Biochemist: The starting design is a 63-residue minibinder against pyrrolidone-carboxylate peptidase from Coprothermobacter proteolyticus.

Target: MSRILLTGFEPFGGEKVNPSELAVKQLEGKTIAGLEVVAGVLPVVTVKCIDEAVKLIEKYEPVAVLNVGQAGGRVELSIEKVAINVKDYRIPDNEGNQIRYAPVVEGGPDAYFATIPVEKIADSLVEKVIPASVSYTAGTYCCNEVFYGVSHYLRNNKPGVLNGFIHIPFILEQAAGAKPPRASMPLEVIVKGLEIAVEVVAEGLEK

Starting binder: SREDYDPPPRTTPEGRRLRARIDDVERRLDELNASGPRSPERDAEERAILEELARLLKARAKA

Predicted starting complex, target first:
């Protein structure tokens, strides 16, 4: 059975949870539209985040990768179109690294673009009344680094494997009682949104 | 800030010019994606606009 790899991130920035870890773990082991979901949790650490994602890809040999990360302050699922060749960390990572403007891959192209069906995913989510849109900025922290780094690895080693990134909001547990108030989305809505994204990816692979 | 993955716009004159250009490019992409069926010509146009966007996003990150 063909596999789809979902990645999430460990908690960071003082948060006790990361909704991307929680969401991908809820989907792990399910079969969605003929794809077996396998999952892994990435460290929020420069370079190591890519290395772990690559290890998971080599282990599971997926036909597609869907990376998931927390984007505090966003009010919807962001289906990322573009990964840029930049690290510029506004806070330290979980090992205290705070890289200022540097390439993700020395000598690499300026950007990689998602090979998952970004626009169809966003449209399908909105049709199912899940707030979502296409995003053109994944930032310059570990999420963008993974998106770019995995894209670079796949382009050079496994060019038929699809890759993309979905940013998700804080969940209710991170928002309840927060001062100032935080934008959030229920975890179960995020999980349903990721299921729909997997369905759309699977449809594209049948062609 | 809570938006560590989505850096705030720069307020310098260069930052404002880059933001305006990025907004324009994003608008052009949205219009292209809302147009009719895909074609080799439309796909080539999309790629050219995305490559311009990548250069602008890198410039914004550096500024």

How does it sit?

Structural biologist: Every structure and outcome here is a computed prediction, with no assay behind it. The binder's opening loop lies along the target's Ala71, Gly73, Arg74 and Arg90. Its first helix meets target Tyr136, while its second crosses the target's strand residues Lys81, Ile84 and Phe113 and reaches Val86, Tyr101 and Asp110. Each candidate is compared with the incumbent, the best design so far.

Biochemist: What comes of changing the binder's arginine 10 to tyrosine and lysine 62 to phenylalanine?

Structural biologist: Arg10 has no lasting partner, and Lys62 rests against target Tyr101. Predicted binding is greatly reduced. Tyr10 finds no partner either, and although Phe62 adds target Val86, the binder shifts and its Lys58 and Ala61 lose packing. The ring may crowd its neighbours, but neither swap is isolated.

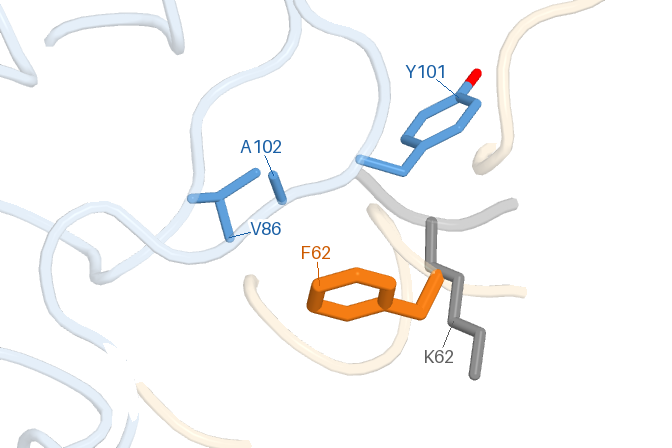
Lysine 62 to phenylalanine beside target Val86 and Tyr101, with the old side chain gray, the new one orange and target residues blue. These views use one predicted model apiece and draw its polar contacts as dashes; the text counts only contacts that most of the models share.

Biochemist: And glutamate 3 to glutamine, proline 8 to serine and leucine 57 to methionine?

Structural biologist: In the loop, Glu3 touches target Gly73 and Pro8 grazes target Arg90; on the second helix, Leu57 meets target Ile84. Predicted binding is reduced. Met57 adds target Thr137, but neither new loop residue holds a contact, and the binder moves. Losing proline's stiffness could contribute.

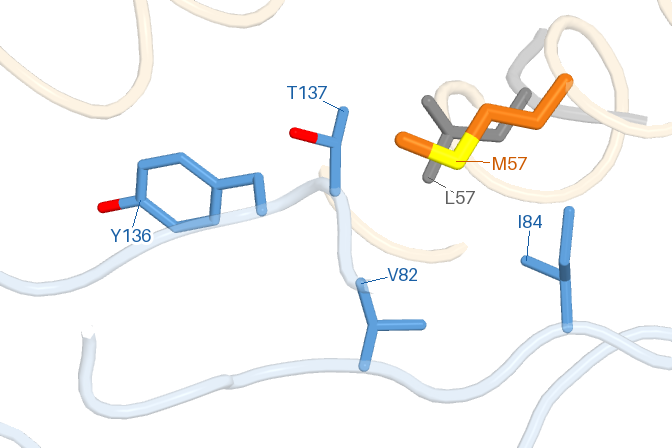
Leucine 57 to methionine near target Ile84 and Thr137.

Biochemist: What about aspartate 6 to glutamine, alanine 54 to methionine and lysine 62 to valine?

Structural biologist: Asp6 forms a salt bridge with target Arg74, Ala54 skims the target's Ile84, Asp110 and Ala111, and Lys62 meets target Tyr101. This candidate has sharply reduced predicted binding and cannot be placed reliably. Methionine might not fit where alanine sits, though any of the swaps could be responsible.

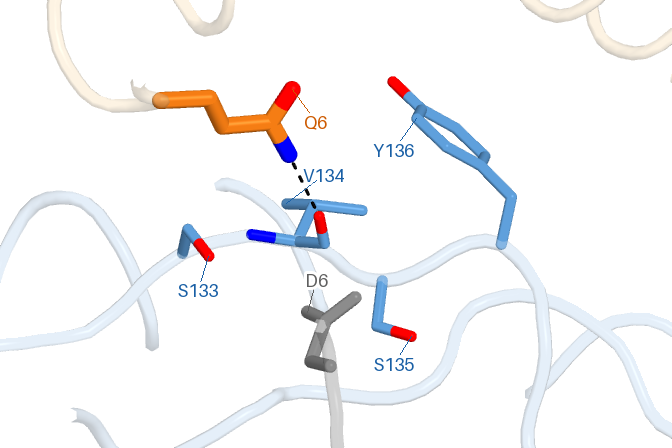
Aspartate 6 to glutamine, with the old binder overlaid on the new pose and target Ser133 through Tyr136 drawn.

Biochemist: Suppose we take glutamate 3 to glutamine, arginine 10 to tryptophan and leucine 50 to tryptophan?

Structural biologist: Glu3 touches target Gly73, Arg10 is unengaged, and Leu50 nestles against the target's Lys81 and Phe113. Again predicted binding is greatly reduced, with no dependable placement. Tryptophan may be too bulky at position 50, but the accompanying swaps leave that uncertain.

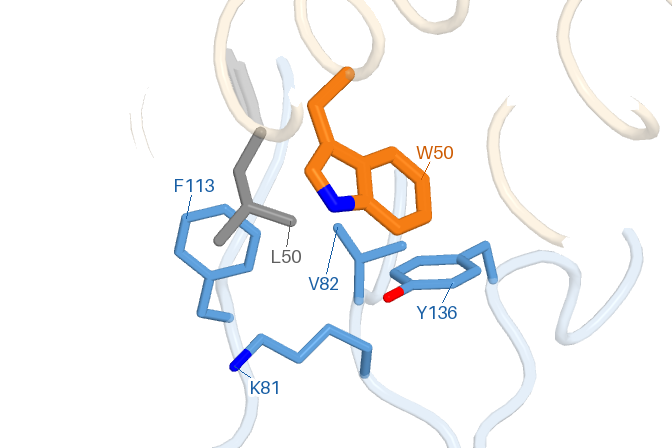
Leucine 50 to tryptophan among target Lys81, Val82, Phe113 and Tyr136.

Biochemist: How does alanine 61 to methionine fare?

Structural biologist: Ala61, near the second helix's end, touches target Tyr101. The swap leaves predicted binding reduced. Met61 keeps that contact and adds the target's Val86, Asp88 and Thr140, while the binder's loop rearranges. These contacts don't explain the loss.

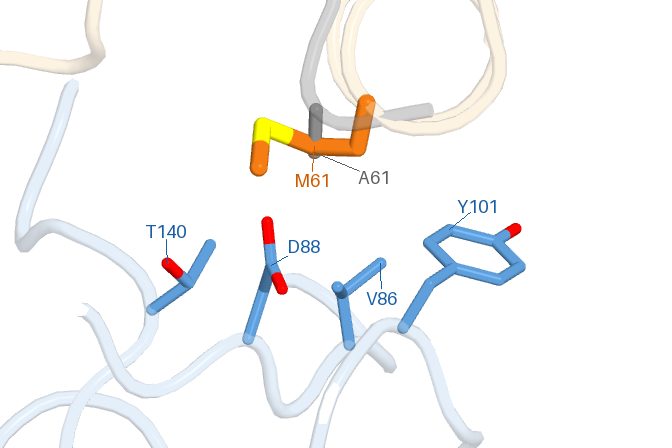
Alanine 61 to methionine with target Val86, Asp88, Tyr101 and Thr140.

Biochemist: What about aspartate 6 to glycine, aspartate 30 to glutamate and leucine 57 to isoleucine?

Structural biologist: Asp6 pairs with target Arg74, Asp30 on the first helix hydrogen-bonds to target Tyr136, and Leu57 meets target Ile84. Predicted binding is improved, making this the incumbent. Both polar links disappear, Ile57 keeps the hydrophobic contact, and binder Pro8 settles against the target's Asp88 and Tyr89. Glycine may free the loop, or isoleucine may fit better; the credit cannot be divided.

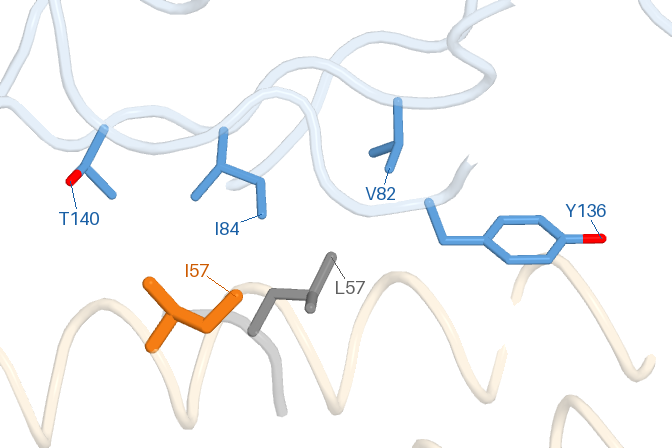
Leucine 57 to isoleucine near target Val82, Ile84 and Thr140.

Biochemist: From there, proline 7 to leucine and glutamate 26 to isoleucine?

Structural biologist: Pro7 only brushes the target's Asp88, Arg90 and Thr140, and Glu26, on the first helix, grazes target Thr137. The pair gives improved predicted binding and is carried forward. Leu7 lies against the target's Gly139 and Thr140, and Ile26 against its Thr137. Nonpolar side chains plausibly suit this uncharged stretch of loop.

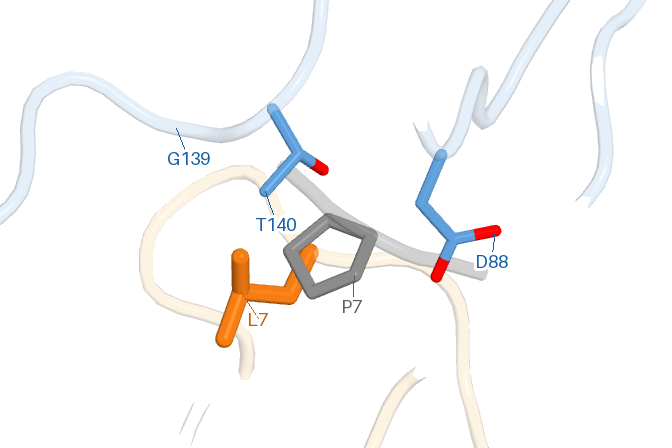
Proline 7 to leucine beside target Asp88, Gly139 and Thr140.

Biochemist: And glutamate 51 to leucine?

Structural biologist: Glu51, on the second helix, leans on target Phe113. Predicted binding is slightly improved, so the swap joins the incumbent. Leu51 touches the same ring, which probably favors a hydrocarbon neighbour over a carboxylate. Binder Arg55 also gains a salt bridge with target Asp110.

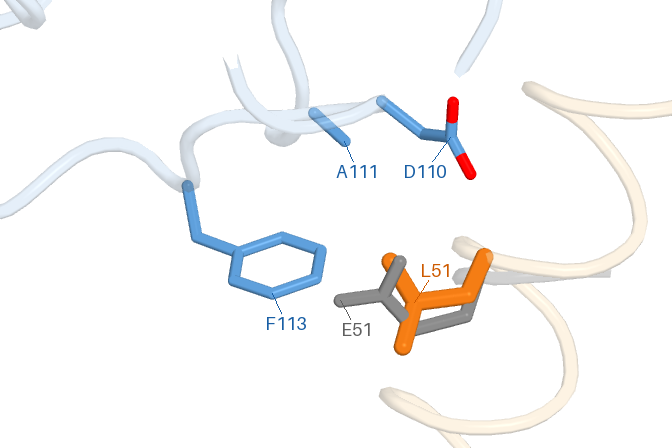
Glutamate 51 to leucine with target Asp110, Ala111 and Phe113.

Biochemist: What happens with glutamate 46 to valine and isoleucine 57 to threonine?

Structural biologist: Glu46 forms a salt bridge with target Lys81, though close to the target's like-charged Glu119, and Ile57 meets target Ile84. Predicted binding is greatly reduced. No trustworthy arrangement emerges, perhaps because a charge pair and a hydrophobic contact are disturbed together.

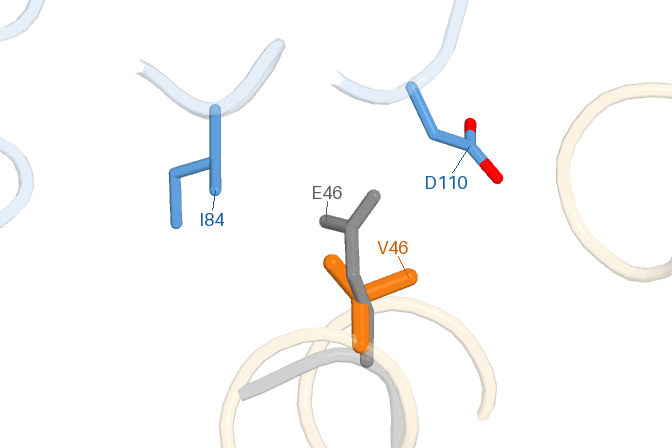
Glutamate 46 to valine, with the old binder overlaid on the new pose and target Ile84 and Asp110 drawn.

Biochemist: What about glycine 6 to aspartate and leucine 7 to proline, restoring both starting residues?

Structural biologist: Gly6 skims the target's Arg90, Gly139 and Thr140, and Leu7 rests on the latter two. Predicted binding is essentially unchanged, and the incumbent stays. Asp6 makes only glancing contacts, while Pro7's backbone hydrogen-bonds to target Arg90. The loop seems to have alternative arrangements, so the earlier gains may owe more to the helix swaps.

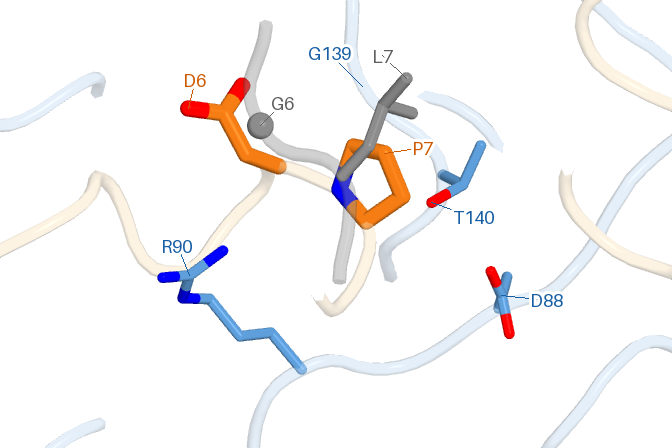
Glycine 6 to aspartate and leucine 7 to proline near target Asp88, Arg90, Gly139 and Thr140.

Biochemist: And glutamate 46 to leucine with isoleucine 57 to histidine?

Structural biologist: Glu46 pairs with target Lys81, and Ile57 sits against target Ile84. Here predicted binding is steeply reduced, and the binder's position becomes uncertain. The lost charge, the polar ring or both could be the cause.

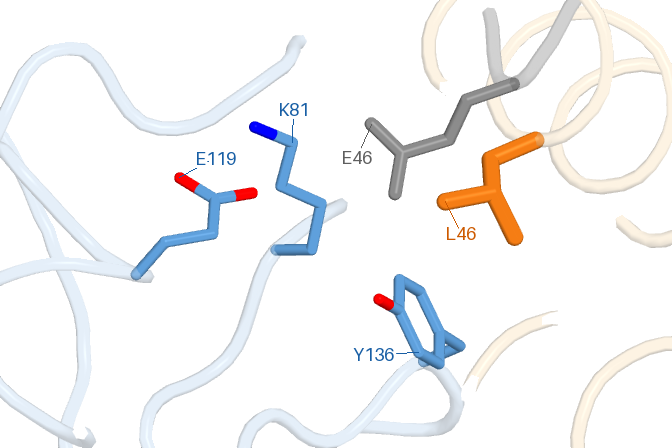
Glutamate 46 to leucine beside target Lys81, Glu119 and Tyr136.

Biochemist: What does isoleucine 57 to glutamate do alone?

Structural biologist: It replaces the side chain lying against target Ile84. Predicted binding is greatly reduced, with no reliable docking. Burying a charge against that hydrocarbon is probably costly. A need for nonpolar character would also fit the threonine and histidine candidates, leaving the importance of binder Glu46 unresolved.

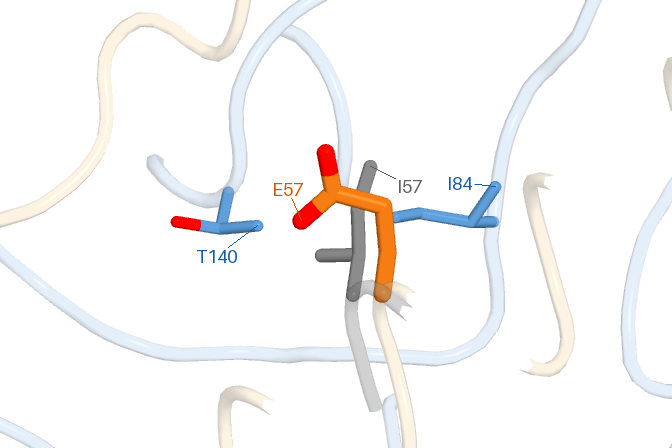
Isoleucine 57 to glutamate near target Ile84 and Thr140.

Biochemist: How about leucine 7 to glutamate?

Structural biologist: Leu7 covers the target's Gly139 and Thr140. With glutamate, predicted binding is reduced. Glu7 only grazes the target's Asp88, Arg90 and Thr140, and binder Tyr5 leaves target Thr137. Since proline appears acceptable here, the trouble may be negative charge near target Asp88 more than the loss of leucine.

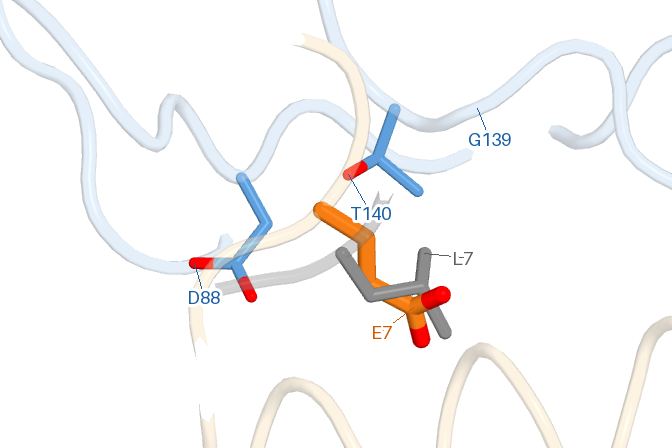
Leucine 7 to glutamate with target Asp88, Gly139 and Thr140.

Biochemist: And lysine 62 to arginine?

Structural biologist: Lys62 lies along target Tyr101. Predicted binding is about unchanged, so lysine stays. Arg62 keeps the contact, suggesting that either long, positive side chain suits the ring.

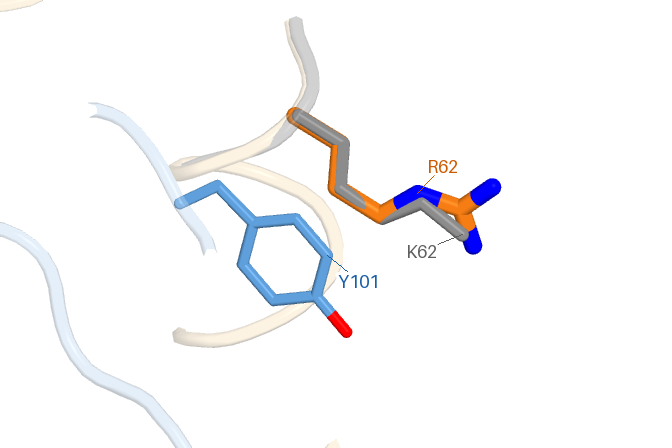
Lysine 62 to arginine beside target Tyr101.

Biochemist: Which design comes out best overall?

Structural biologist: The incumbent carrying Gly6, Leu7, Ile26, Glu30, Leu51 and Ile57, whose predicted binding is greatly improved over the start and whose interface is confidently modelled.

Final binder: SREDYGLPPRTTPEGRRLRARIDDVIRRLEELNASGPRSPERDAEERAILLELARLIKARAKA

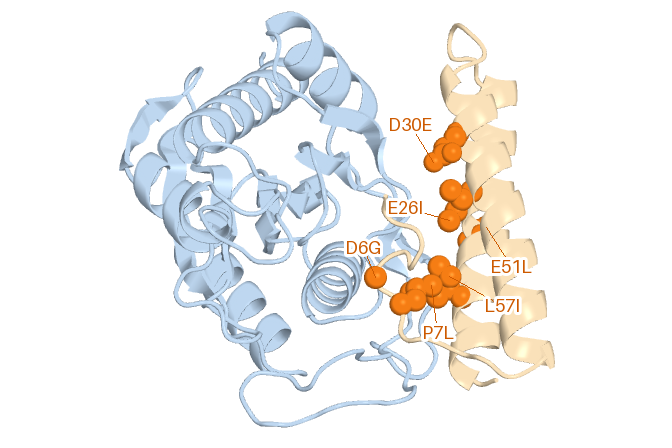
The whole final complex, with the target pale blue, the binder pale orange and side chains that differ from the start as orange spheres.

Biochemist: So what does this target want from a binder?

Structural biologist: The predictions favor a nonpolar helical face over the target's strands: binder Ile57 against target Ile84, and binder Leu50 and Leu51 against target Phe113. Alongside, the binder's Ile26 and Leu29 cover the target's Thr137 and Tyr136. Salt bridges border this patch, from binder Glu46 to target Lys81 and from binder Arg55 and Lys58 to target Asp110, though none is tested alone. Lysine or arginine serves at binder position 62, and an uncharged residue at 7.

They disfavor glutamate at binder position 7 and especially at 57, as well as methionine at 61 despite its added contacts. Less certainly, because those swaps come in combinations, they argue against other polar residues at 57 and extra bulk at 50 or 54.